Antibody variants against an actinomycete protein

The target is a carboxypeptidase regulatory-like domain-containing protein from Actinomycetes.

Target sequence (residues cited without a prefix): MRLDPGAHVHGTVRNRAGHPVDDARVTLLDAAGNTVATTVTDAHGAYAFNDLDTGDYTVIASGYAPQAVPLRVSGEGEKDADMNLGH

Starting antibody Fv (heavy chain H: and light chain L:, each numbered sequentially): VH: QVQLQQSGAELVKPGASVKLSCKASGYTSPVPFMNWVRQRPEQGLEWIGWIFPLNGKIQYNEKFKGKATLTTDTSSSTAYMQLSRLTSEDSAVYFCARWDFPDDNMYWGQGTLVTVSA VL: DIVMTQSPATLSVTPGDRVSLSCRASQSINNLLHWYQQKSHESPRLLIKYASELVSGIPSRFSGSGSGSDFTLSINSVEPEDVGVYYCQNNNRVPRTFGAGTKLELK

The predicted pose of the binder on its target:
């Protein structure tokens, strides 16, 4: 098995007023529908997923008026997937 | 609170197709996963698949690929499952179940009985 | 497909008993496991999500533990209304398979 450092995805979850949302669950699905990871946001609304393989993903933030964002990951590096609840 | 109302029981002959519906009402999220689950008589639960209306993605249990076809009508908040080429082995109760992200919870419909009889 | 193996198949209990229901996954599913209760002639309902998070409105006598491939649903003092079938579900991989269920019945 070849081990390449993957991409890192990070972002923030905010409400309509632009305030960070603490303790929101963020779920990462791959293209096949597998749940790759889940996490919760911190006090600053921040979340991260590390060492992602190349592929298409869906990032879902749970909470009031949830949001799902398609995310393409290719190569290595940092990706940003900020999300706003309440839209 | 999300409520799921499924269509009524079906009595059909082998080889037929049926289209089951599942209508969501109440405080609905724009980002639901609608799951479909089969329960044959005196047996457990079998995951058929899900549809994600926001982006139109559909995932099937390979066992049901070609048997089940999932669609939605977002304007009526209704999910559909068509079951094709029915045999007696398809006689079961079919549930829809919606994962609702605001509550981070799953809500189930009442089930639709499908009976396949010659 | 991930095979979810539940044991025992049937569990006969007396009200007040502390019981544990086992669920094993054929490969690691981290904490991505849900538990459901289905009473006779009813739809299933979610009891525990993500292995250990109690769903709002579910009695506190229910609890879940485990991660990886070994999971347990516990009822610390069984009530007569707890009779039914309990299913675990892999929420990690497609297909999102269920176990065969554990039937909880009164002696």
């Amino acid at each position: 098995m070849r081990l390449d450092p993957g991409a890192h995805v990070h972002g923030t979850v905010r409400n309509r007023a632009g305030h960070p949302v603490d303790d929101a669950r963020v779920t990462l699905l791959d293209a096949a529908g597998n749940t790759v990871a889940t996490t919760v946001t911190d006090a600053h609304g921040a979340y991260a997923f590390n060492d992602l393989d190349t592929g298409d993903y869906t990032v879902i933030a749970s909470g009031y008026a949830p949001q799902a964002v398609p995310l393409r990951v290719s190569g290595e590096g940092e990706k940003d997937a900020d999300m706003n609840l309440g839209h | 609170q999300v409520q799921l109302q499924q269509s009524g029981a079906e009595l059909v002959k082998p080889g037929a197709s049926v289209k089951l519906s599942c209508k969501a009402s109440g405080y609905t999220s724009p980002v639901p996963f609608m799951n479909w689950v089969r329960q044959r008589p005196e047996q457990g639960l079998e995951w058929i698949g899900w549809i994600f209306p926001l982006n139109g993605k559909i995932q099937y249990n390979e066992k049901f690929k070609g048997k089940a076809t999932l669609t939605t009508d977002t304007s009526s908040s209704t999910a559909y499952m068509q079951l094709s080429r029915l045999t007696s082995e398809d006689s079961a109760v079919y549930f829809c179940a919606r994962w609702d992200f605001p509550d981070d919870n799953m809500y189930w419909g009442q089930g639709t009985l499908v009976t396949v009889s010659a | 497909d991930i095979v979810m193996t539940q044991s025992p198949a049937t569990l006969s209990v007396t009200p007040g008993d502390r019981v544990s229901l086992s669920c094993r996954a054929s490969q690691s599913i981290n904490n991505l496991l849900h538990w459901y209760q289905q009473k006779s002639h009813e739809s299933p309902r979610l009891l525990i999500k993500y292995a250990s998070e109690l769903v709002s409105g579910i009695p506190s006598r229910f609890s879940g533990s485990g991660s990886g491939s070994d999971f347990t649903l516990s009822i610390n003092s069984v009530e007569p209304e707890d009779v039914g079938v309990y299913y675990c579900q892999n929420n990690n991989r497609v297909p999102r398979t269920f176990g065969a269920g554990t039937k909880l019945e009164l002696k």

All structures and outcomes here are computed predictions, not laboratory measurements.

1. H:P102, in the third heavy-chain loop, rests against target P66. What does H:P102A do? Predicted binding is much stronger, and this becomes the best design so far. Alanine keeps the P66 contact, H:V31 reaches Q67 and H:D104 hydrogen-bonds to S62, while H:F52 leaves I60 and H:F101 leaves S62. Removing proline's rigid ring may let the loop settle more comfortably.

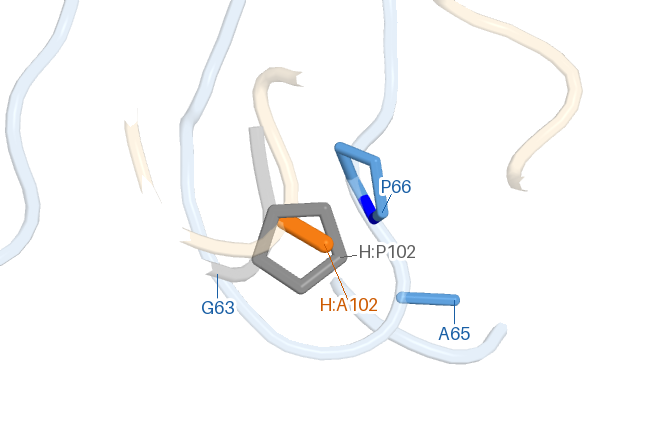
H:P102A near G63, A65 and P66, with the old side chain gray, the new one orange and target residues blue. Here and below, any dashes link polar atoms that lie close in one sampled model; the discussion ignores those that don't recur across predictions.

2. L:Y50 lies against target R25. How does L:Y50F fare? Predicted binding is unchanged, so tyrosine stays. Phenylalanine makes the same contact, suggesting that the hydroxyl adds little.

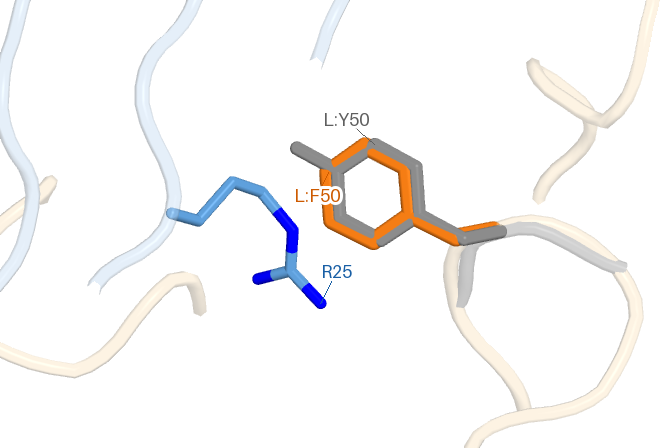
L:Y50F beside target R25.

3. H:K57 grazes target A31, L:L32 touches T35 and L:Y50 touches R25, while L:V94 meets G33 and hydrogen-bonds through its backbone to N34. What follows from H:K57F, L:L32T, L:Y50E and L:V94I? The variant is strongly disfavored by the calculation and dropped. It has no reliably modelled placement on the target, so contacts cannot explain the result.

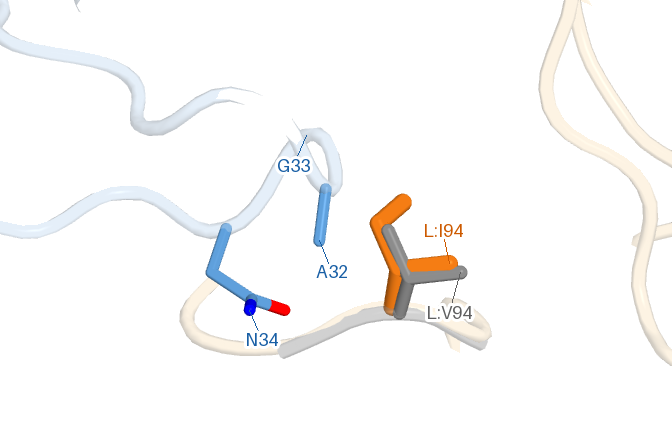
L:V94I near target A32, G33 and N34, with the variant overlaid on the earlier design's pose.

4. H:W50 covers target G33. What is the effect of H:W50L? Predicted binding is about the same, and tryptophan remains. Leucine makes no lasting contact, but H:F52 regains I60 and H:Q59 shifts its hydrogen bond from the A31 backbone to that of G33, perhaps compensating.

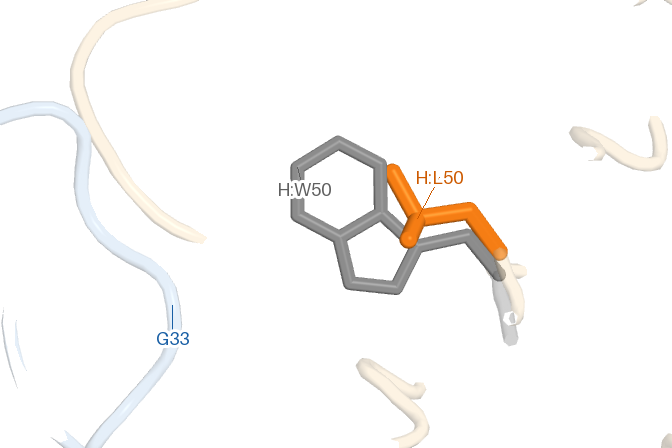
H:W50L beside target G33.

5. H:P32 has no stable contact, H:L54 touches target A68, H:K57 grazes A31, and L:N92 pairs backbones with T35. How do H:P32A, H:L54F, H:K57L and L:N92K perform together? They are predicted to improve binding, and all four join the best design so far. H:F54 spans T58 and A68, and nearby H:F52 gains L29, T58 and I60. L:K92 keeps the pairing and adds hydrogen bonds to the T35 and V36 backbones. H:A32 and H:L57 make little or no contact. Broader aromatic packing and lysine's hydrogen bonds may both help, but no swap can be credited alone.

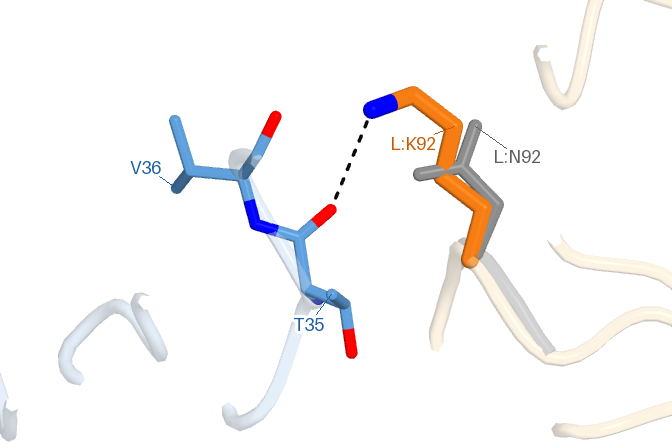
L:N92K beside target T35 and V36.

6. H:Y27 touches target Y64 and P66, and H:L57 skims L29, A31 and G33. H:F101 covers I60 and P66 and pairs backbones with G63, while L:V94 engages G33 and N34. What happens with H:Y27G, H:L57I, H:F101P and L:V94P? Predicted binding is much weaker, and none is kept. H:P101 preserves the contacts there and H:I57 only brushes D30, but H:G27 loses both partners. L:P94, lacking a backbone NH, loses the bond to N34. These losses plausibly contribute.

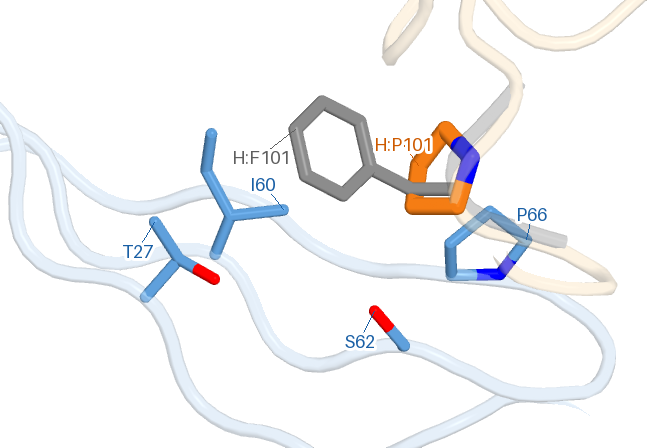
H:F101P among target T27, I60, S62 and P66.

7. H:Y27 contacts target Y64 and P66, H:S29 grazes P66, H:N55 grazes T58, and the L:N91 backbone bonds to T35. What comes of H:Y27V, H:S29D, H:N55W and L:N91D? The calculation shows no clear preference, so the best design so far stands. H:W55 spreads over T58, A68, V69 and P70, H:D29 meets P66, and L:D91 keeps the bond. Contacts lost at H:V27 and elsewhere may offset the gains.

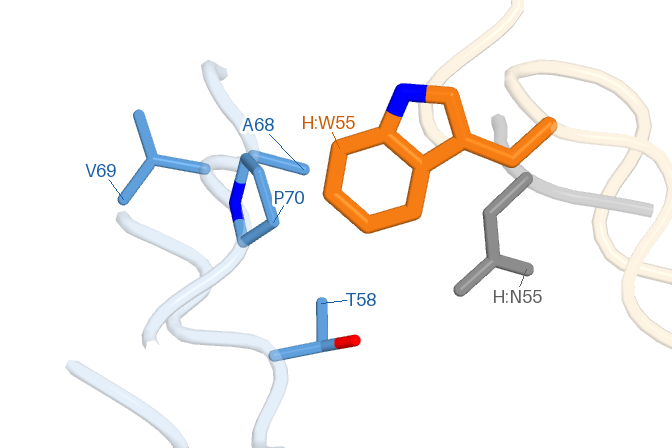
H:N55W near target T58, A68, V69 and P70.

8. H:Q59 hydrogen-bonds to target A32, L:K92 to T35 and V36, and L:R96 to G33 and T35, while H:F101 engages I60, G63 and P66. What do H:Q59L, H:F101E, L:K92Q and L:R96L do? They are predicted to impair binding greatly and are discarded. H:L59 touches A32 and G33 without bonding, L:Q92 retains only the backbone pairing, and L:L96 disengages. H:E101 gains a bond to S62 but puts a charge against nonpolar I60 and P66. That mismatch and the lost bonds are likely costs.

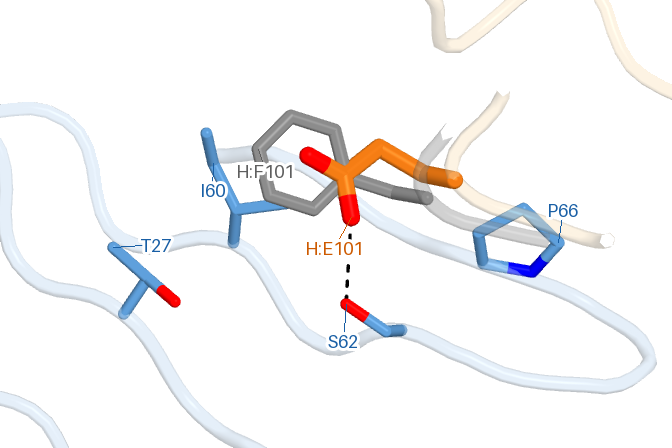
H:F101E among target T27, I60, S62 and P66.

9. H:L57 skims target L29, A31 and G33. How does H:L57W compare? Predicted binding is unchanged, and leucine stays. Tryptophan presses against all three and T58, but H:F52 loses L29 and T58, and H:F54 loses T58. The large ring seems to take over its neighbors' surface.

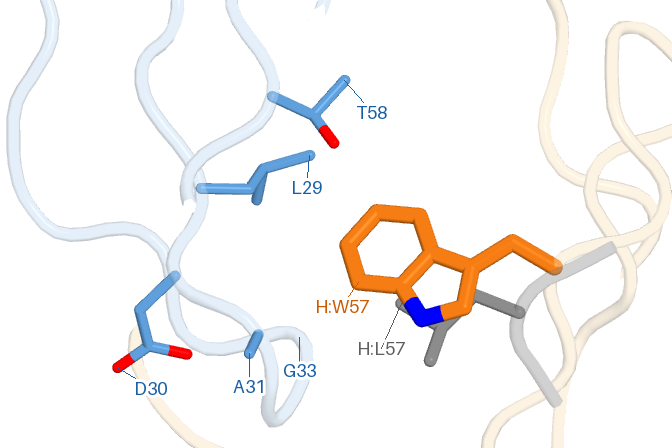
H:L57W near target L29, D30, A31, G33 and T58.

10. What about H:L57V at that same lightly touching position? Predicted binding holds level, and the swap is not adopted. Valine makes no persistent contact, suggesting that this position contributes little overall.

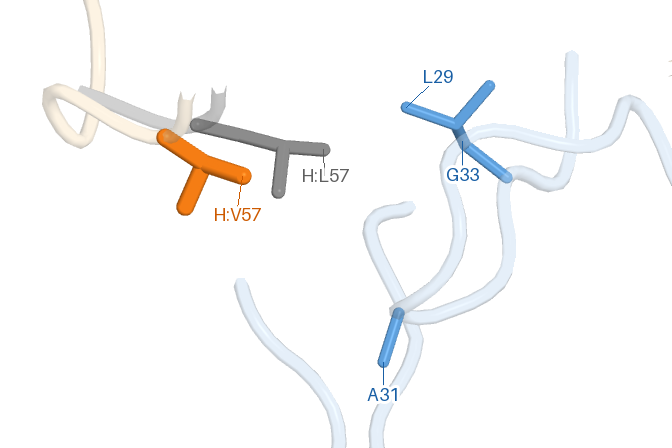
H:L57V near target L29, A31 and G33.

11. L:R93 leans on target N34. What does L:R93K bring? It is neither favored nor disfavored by the calculation, so arginine remains. Lysine keeps the charge but scarcely reaches N34, so that packing is probably dispensable.

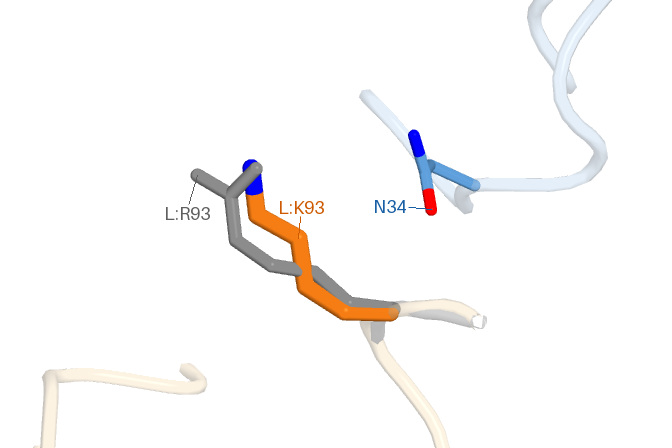
L:R93K beside target N34.

12. L:E53 forms a salt bridge with target R25. What follows from L:E53L? Predicted binding is essentially unchanged, and glutamate is retained. Leucine only brushes R25, and H:D104 loses its bridge too. However, positively charged L:K49 no longer sits near R25, and L:Y50 gains T38, which may balance the losses.

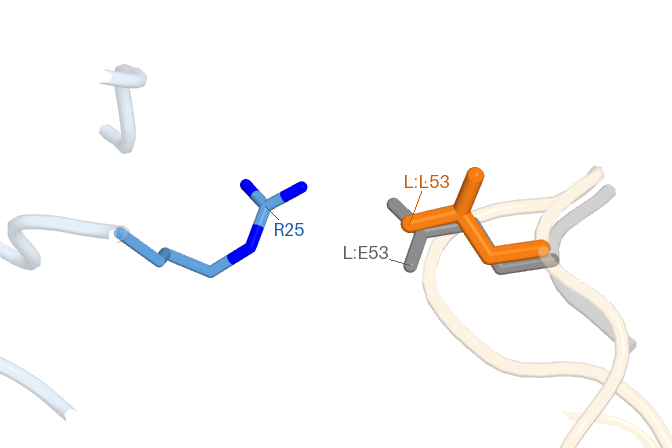
L:E53L beside target R25.

13. H:F33 touches target L29, L:N31 grazes T38, L:R93 meets N34, and L:V94 engages G33 and N34. How does a variant with H:F33N, L:N31Q, L:R93E and L:V94E fare? Predicted binding is sharply reduced, and it is set aside. L:Q31 bonds to T38 and L:E94 keeps valine's contacts, but H:N33 loses L29 and L:E93 hardly reaches N34. Lost hydrophobic packing or the adjacent negative charges could be responsible.

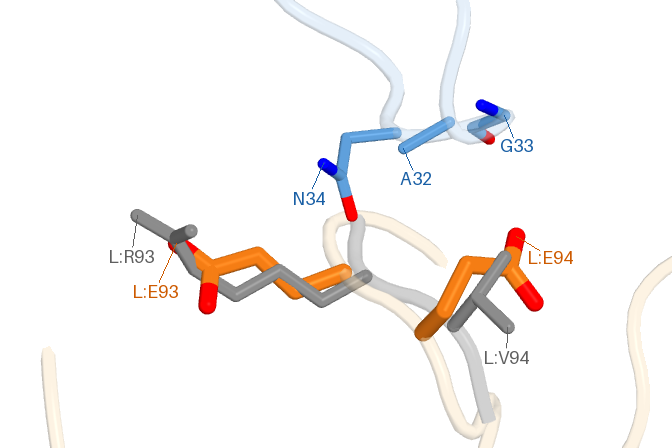
L:V94E and L:R93E near target A32, G33 and N34.

14. L:Y50 rests on target R25, while L:K92, L:V94 and L:R96 line the stretch from G33 to V36. What results from L:Y50A, L:K92H, L:V94T and L:R96Y? The calculation strongly disfavors the set, which is dropped. L:A50 nearly loses R25, yet the other three all hydrogen-bond to that stretch. Some heavy-chain packing on T58, Y64 and A68 disappears, hinting at a shifted fit, but the contacts give no clear explanation.

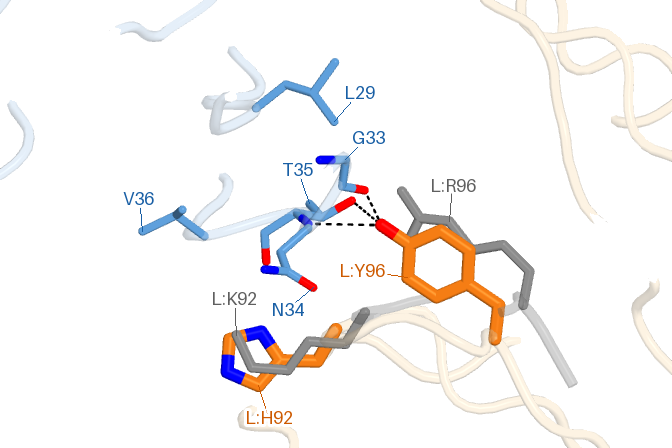
L:R96Y and L:K92H near target L29 and G33 through V36.

15. H:F33 touches target L29, H:A102 touches P66, L:N31 grazes T38, and L:K92 bonds to T35 and V36. What do H:F33I, H:A102I, L:N31Y and L:K92Y produce? Predicted binding is weaker, so they are not kept. H:I102 adds Y64 and L:Y31 bonds to the T38 backbone, but H:I33 almost loses L29 and L:Y92 keeps only the backbone pairing. These losses, or added bulk at H:102, may outweigh the gains.

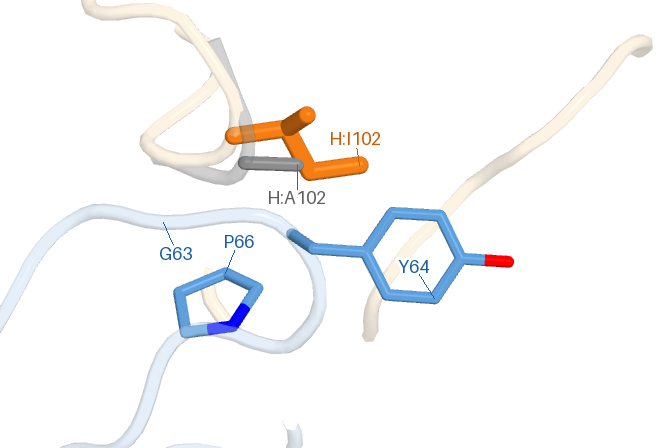
H:A102I near target G63, Y64 and P66.

The best design overall is variant 5, carrying H:P32A, H:L54F, H:K57L, H:P102A and L:N92K. Its interface is confidently modelled, and its predicted binding is much stronger than the starting design's.

Final sequence: VH: QVQLQQSGAELVKPGASVKLSCKASGYTSPVAFMNWVRQRPEQGLEWIGWIFPFNGLIQYNEKFKGKATLTTDTSSSTAYMQLSRLTSEDSAVYFCARWDFADDNMYWGQGTLVTVSA VL: DIVMTQSPATLSVTPGDRVSLSCRASQSINNLLHWYQQKSHESPRLLIKYASELVSGIPSRFSGSGSGSDFTLSINSVEPEDVGVYYCQNNKRVPRTFGAGTKLELK

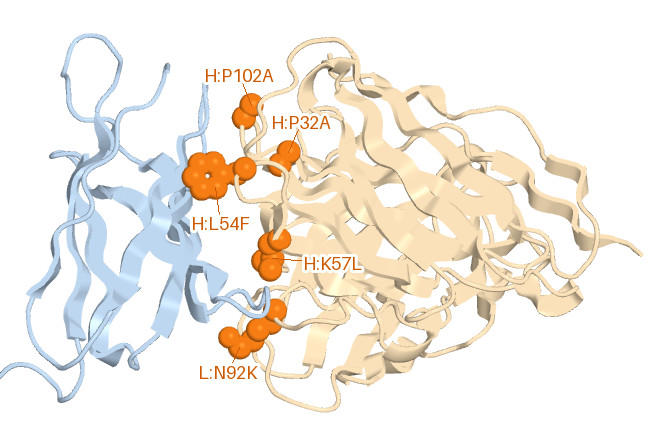
The final complex, with the target pale blue, the binder pale orange and side chains that differ from the start as orange spheres.

The predictions favor a heavy chain that covers target L29, T58, I60, P66 and A68 with aromatic rings at H:33, H:52, H:54 and H:101. They also favor a small alanine at H:102, the only swap that helps in isolation. On the light chain, they favor hydrogen bonds along target G33 to V36, supplied by the backbones of L:91, L:92 and L:94 and the long, basic side chains of L:K92 and L:R96.

The single swaps tried at H:50, H:57, L:50, L:53 and L:93 are tolerated, and neither extra bulk at H:57 nor the L:E53 salt bridge offers a clear predicted advantage. The changes to avoid are replacing H:F33, H:F101, L:V94 or L:R96 and removing the ring at L:50, although each of these warnings rests on variants with several swaps.